Nanobody mutations against a bacterial BrnT family toxin

Target, BrnT family toxin: MEFEWDDDKAAANLRKHGVAFEDAVRVFFDPLAIREQDRVVDGEERWQIIGTIGGYTLLLVAHTTTDQNNGKELIRIISARKAEKIERRRYEAS

Starting nanobody (VHH), numbered sequentially along the chain: EVQLQASGGGFVQPGGSLRLSCAASGYTFKYFDMGWFRQAPGKEREFVSAIDSNSDGRTYYADSVKGRFTISRDNSKNTVYLQMNSLRAEDTATYYCAPVALVQGGWINVFPDYWGQGTQVTVSS

All structures and binding effects described here were computed, not measured.

1. When F to Y at position 32 and R to G at position 58 went into the starting binder, the first template, predicted affinity fell sharply. In the template, F32 in CDR1 lay against target F29, and R58 in CDR2 only grazed target N70. The mutant had no reliable pose. An added hydroxyl may have suited the nonpolar contact poorly, but neither mutation was tested alone.

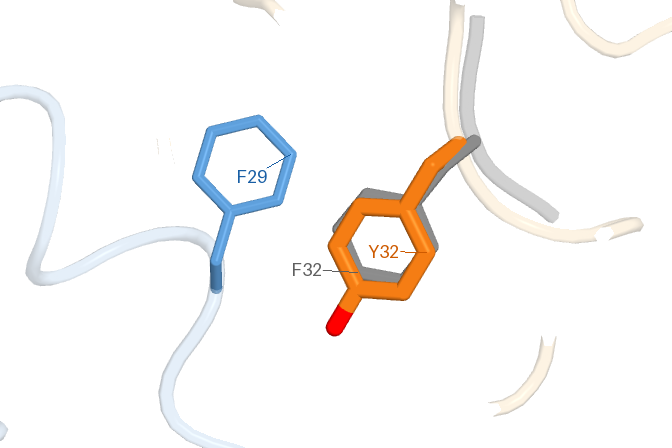
F to Y at binder position 32, with the old side chain gray, the new one orange and target F29 blue. Here and below, any dashes link polar atoms that lie close in one sampled model; a bond that most other predictions lack is treated as absent in the text.

2. Summed up briefly, V to F at position 103 was predicted to be much worse. The template's V103, in CDR3, nestled against target F3 and W5. The mutant could not be placed with confidence; perhaps those two rings left too little room for a third.

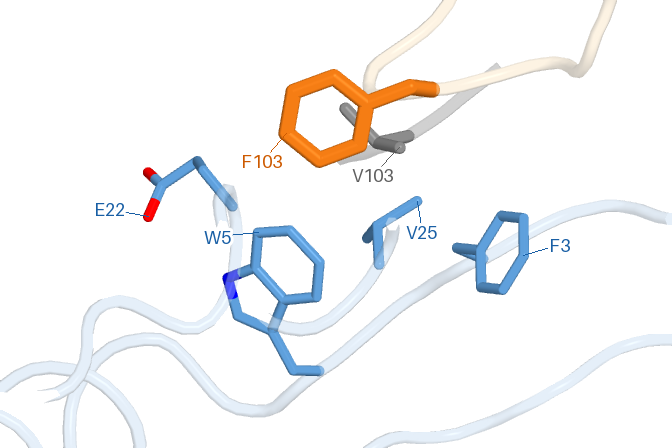
V to F at binder position 103, with target F3, W5, E22 and V25.

3. After Q to R at position 104 and I to N at position 108, both in CDR3, the modelled interface was plausibly far less stable. Binder Q104 had paired its backbone with that of target F3, rested on target W5, and hydrogen-bonded to the W5 backbone and target D7. Binder I108 had made a nonpolar contact with target V25. No dependable pose emerged, and either mutation could have been responsible.

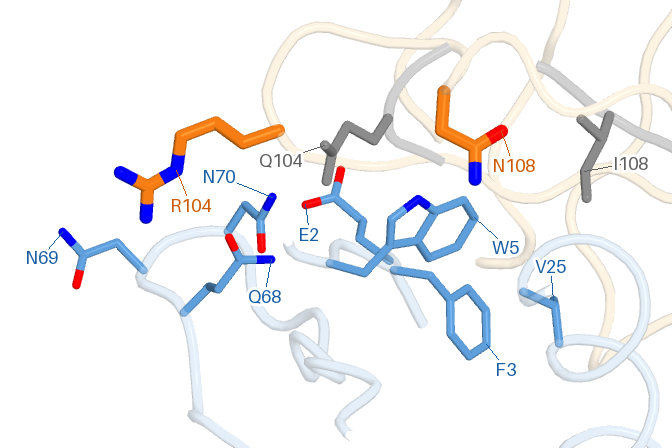
Q to R at binder position 104 and I to N at 108, overlaid on the template's pose near target F3, W5 and V25.

4. With Q to A at position 104 alone, predicted affinity dropped steeply. The pose was uncertain. Alanine can still make backbone hydrogen bonds, so the loss suggested that the glutamine side chain itself mattered, through its reach toward target W5 and D7.

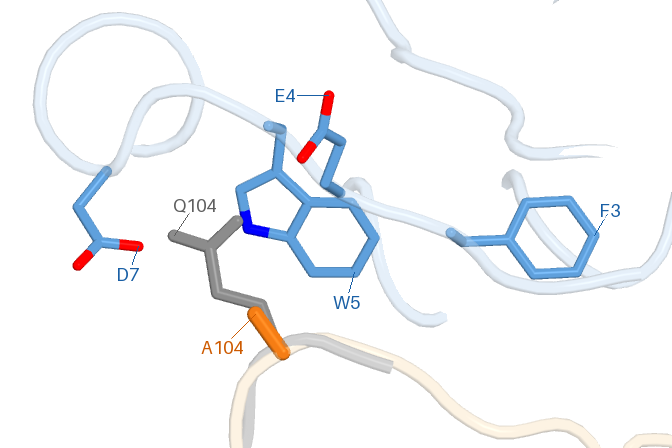
Q to A at binder position 104, with target F3, E4, W5 and D7.

5. The computed verdict on V to M at position 103 with Q to F at position 104 was much worse. Both put larger side chains where the template met target F3 and W5, and phenylalanine lacks glutamine's hydrogen-bonding amide. With no trustworthy pose, crowding and lost polar contacts both remained possible causes.

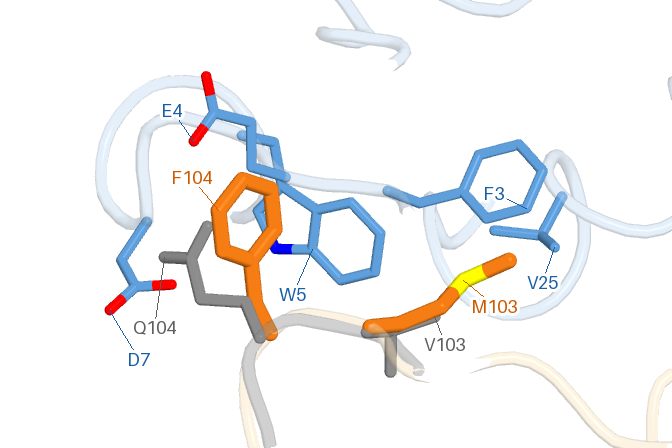
V to M at binder position 103 and Q to F at 104, overlaid on the template's pose near target F3, W5 and D7.

6. Following F to Y at position 32 and A to Y at position 101, the predicted interface was plausibly less stable. Binder A101 in CDR3 had tucked its methyl group against target F3 and F29, sharing the latter with binder F32. Tyrosine may have been too bulky at 101, although the mutant's placement was unresolved and the two effects could not be separated.

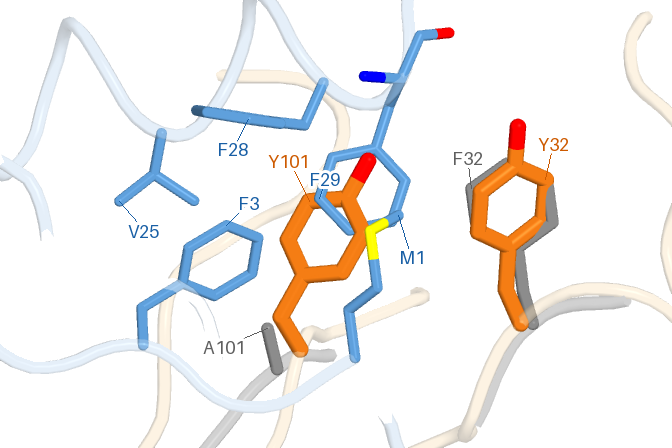
F to Y at binder position 32 and A to Y at 101, overlaid on the template's pose near target F3, F28 and F29.

7. Putting V to W at position 103 and P to Q at position 112 into the binder greatly lowered predicted affinity. The template's P112, late in CDR3, had leaned on target R26. No clear pose formed. Crowding against target F3 and W5 was a possible cause, since the smaller phenylalanine had already fared badly at 103.

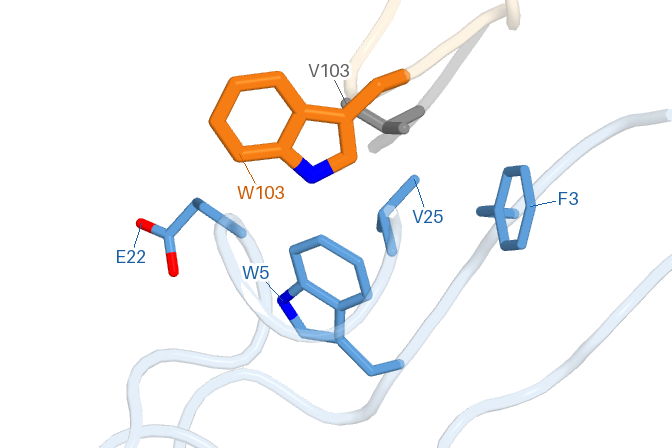
V to W at binder position 103, with target F3, W5, E22 and V25.

8. In short, V to N at position 103 was computed to be far worse. Asparagine is close to valine in size but polar. Though the pose was unreliable, this suggested that target F3 and W5 favored a nonpolar partner as well as a compact one.

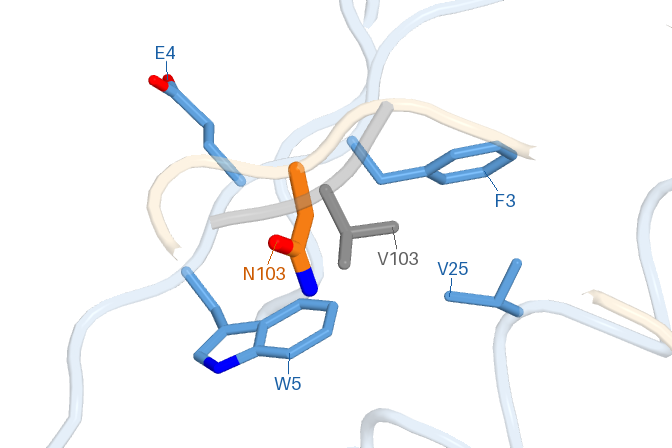
V to N at binder position 103, with target F3, E4, W5 and V25.

9. With D to W at position 33 and Q to N at position 104, the modelled interface was plausibly less stable. The first mutation removed the CDR1 charge that had formed a salt bridge with target K72. The second shortened the amide's reach toward target W5 and D7. Either could have mattered, and the mutant gave no firm pose.

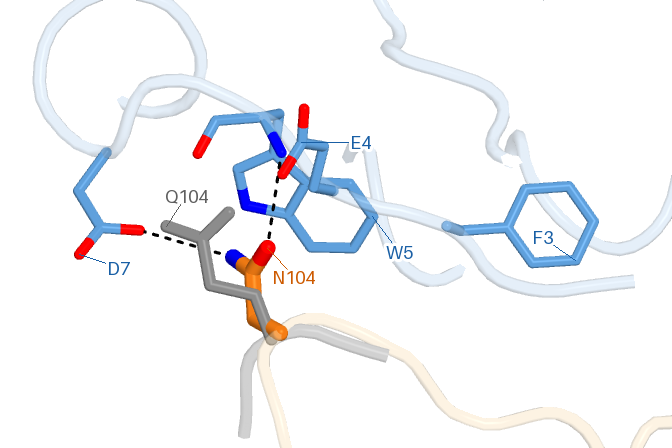
Q to N at binder position 104, with target F3, E4, W5 and D7.

10. When V to L at position 103 was introduced, predicted affinity fell. Leucine kept the nonpolar character, yet the mutant could not be placed reliably. Valine's short, branched shape apparently suited target F3 and W5 better. The starting design remained the template.

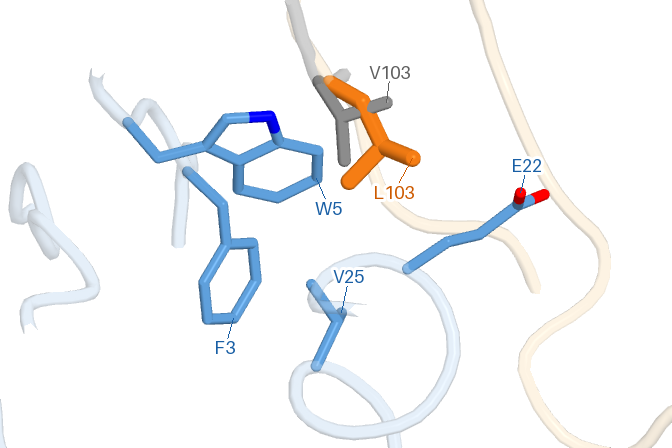
V to L at binder position 103, with target F3, W5, E22 and V25.

11. In a word, the prediction for L to F at position 102 was better. This CDR3 position kept its backbone hydrogen bond with target F3, while the new ring settled against target E2. Binder Q104 also gained contact with target E4. The extra packing along this target strand may have explained the gain, and the mutant became the template.

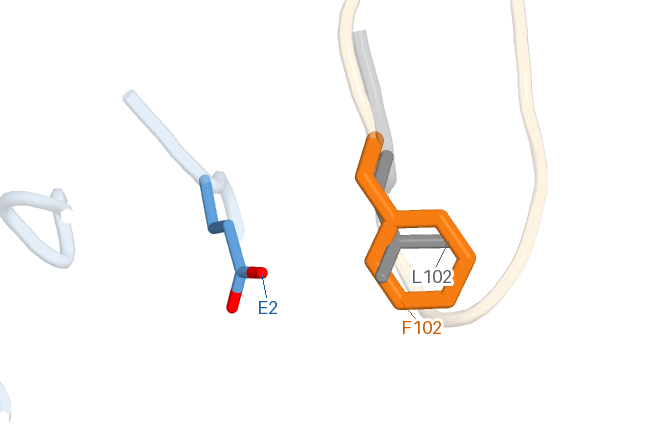
L to F at binder position 102, with target E2.

12. After P to Q at position 112 alone, the computed interface was plausibly about as stable as before. Proline's contact with target R26 gave way to a hydrogen bond from glutamine to target D23, apparently an even trade. The mutation was not carried forward.

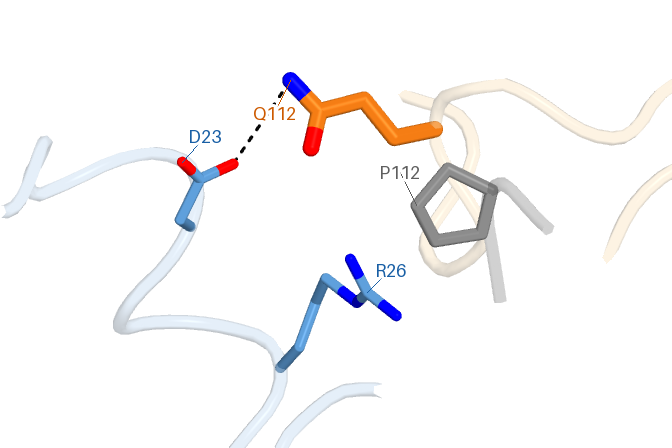
P to Q at binder position 112, with target D23 and R26.

13. Once D to S at position 52 and A to S at position 101 were in the binder, predicted affinity fell sharply. Binder D52 in CDR2 had supplied another salt bridge to target K72, which neutral serine could not replace. At 101, a hydroxyl was added where alanine had met target F3 and F29. The pose was uncertain, and neither mutation could be singled out.

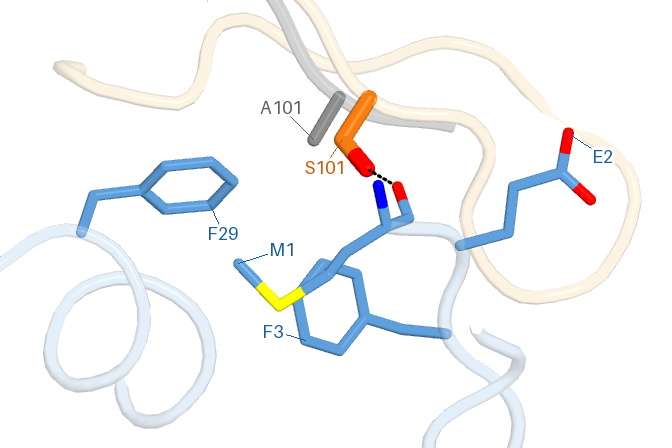
A to S at binder position 101, with target M1, E2, F3 and F29.

14. The one-word prediction for Y to D at position 31 with S to G at position 55 was better. Neither position, in CDR1 and CDR2 respectively, touched the target consistently before or after, so direct contacts did not explain the result. Binder R58 now rested against target N70, possibly through a small adjustment of CDR2. Both mutations joined the template.

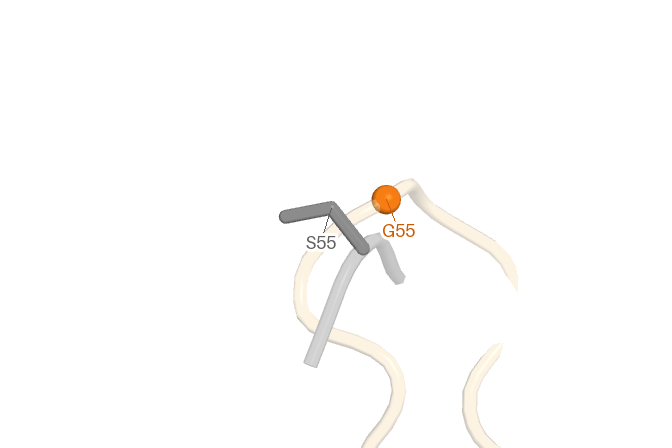
S to G at binder position 55, with no target residue near enough to draw.

15. After F to L at position 102 and G to K at position 106, the modelled interface was plausibly more stable. The restored leucine kept both the contact with target E2 and the backbone bond with target F3. Binder K106, in CDR3, had no lasting partner, leaving the gain unexplained by contacts. Long-range attraction to the target's acidic N-terminal stretch was conceivable, but lysine was not tested alone. This mutant became the template.

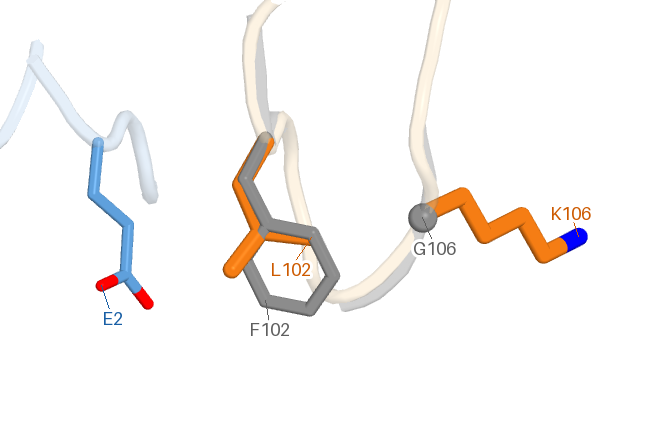
F to L at binder position 102 and G to K at 106, with target E2.

16. Put briefly, F to H at position 32 with A to D at position 101 was predicted to be much worse. The binder adopted a different pose: its H32 lay against target R81 and E84 and hydrogen-bonded to E84, while its D101 had no consistent contact. Polar and charged replacements probably suited the aromatic patch of target F3 and F29 poorly.

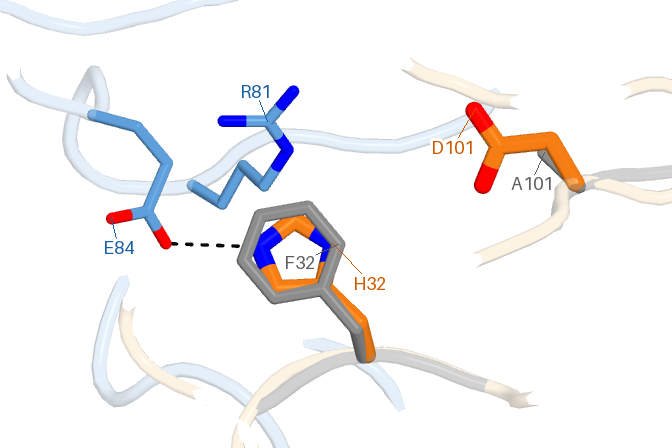
F to H at binder position 32 and A to D at 101, with target R81 and E84 and the template overlaid on the mutant's pose.

17. With Q to I at position 104, the predicted interface was plausibly less stable. Isoleucine preserved the backbone bond with target F3 and the packing against target E4 and W5, but lost the hydrogen bonds to the W5 backbone and target D7. That pointed to glutamine's amide as the useful feature, and the template was kept.

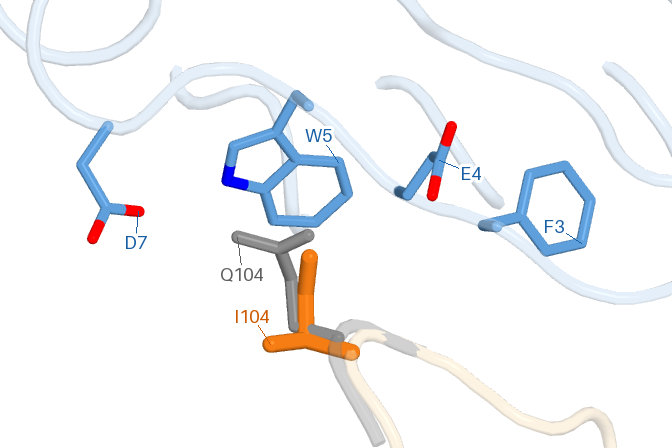
Q to I at binder position 104, with target F3, E4, W5 and D7.

18. When L to R at position 102 went into the binder, predicted affinity roughly held. Arginine lay along target E2 and kept the backbone bond with target F3, but formed no salt bridge despite its charge. Its aliphatic stem may simply have stood in for leucine. The template was unchanged.

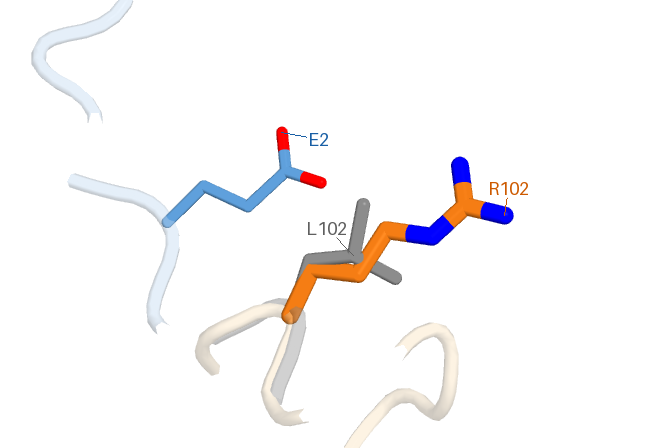
L to R at binder position 102, with target E2.

The best design overall was mutant 15: EVQLQASGGGFVQPGGSLRLSCAASGYTFKDFDMGWFRQAPGKEREFVSAIDSNGDGRTYYADSVKGRFTISRDNSKNTVYLQMNSLRAEDTATYYCAPVALVQGKWINVFPDYWGQGTQVTVSS

It carried Y to D at position 31, S to G at position 55 and G to K at position 106, with leucine restored at 102. It was predicted to bind far better than the start, and its interface was modelled with confidence. In that model, binder V103 also reached target V25 and binder D113 formed a salt bridge with target R26, while binder I108 and P112 were no longer among the steady contacts.

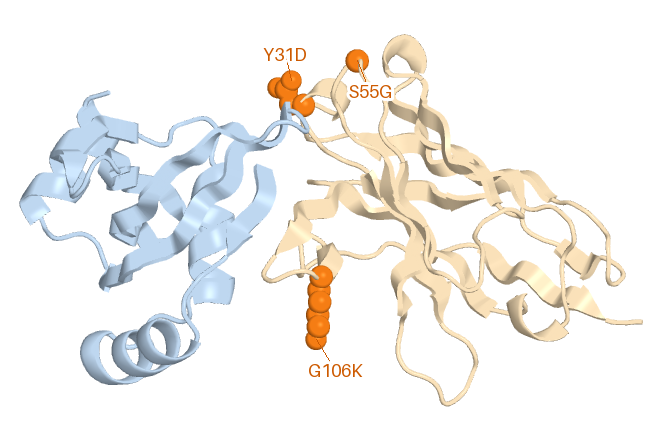
The final complex, with the target pale blue, the binder pale orange and side chains that differ from the start as orange spheres.

Against this target, the predictions favored a CDR3 that paired its backbone with target F3 through positions 102 and 104. They favored small, nonpolar A101 and V103 against the target's aromatic F3, W5 and F29, with binder F32 and V110 also covering F29. Glutamine was preferred at 104, where it hydrogen-bonded to target W5 and D7. Acidic D33 and D52 on the binder engaged target K72, although these two, like F32 and A101, were only ever mutated alongside another position. Binder position 102 accepted leucine, phenylalanine or arginine, and 112 accepted glutamine. The mutations that lasted all lay outside the direct contacts. The predictions therefore favored varying the surrounding loop positions while avoiding larger or polar residues at 101 and 103, more polar rings at 32, replacement of Q104, and loss of the acids facing target K72.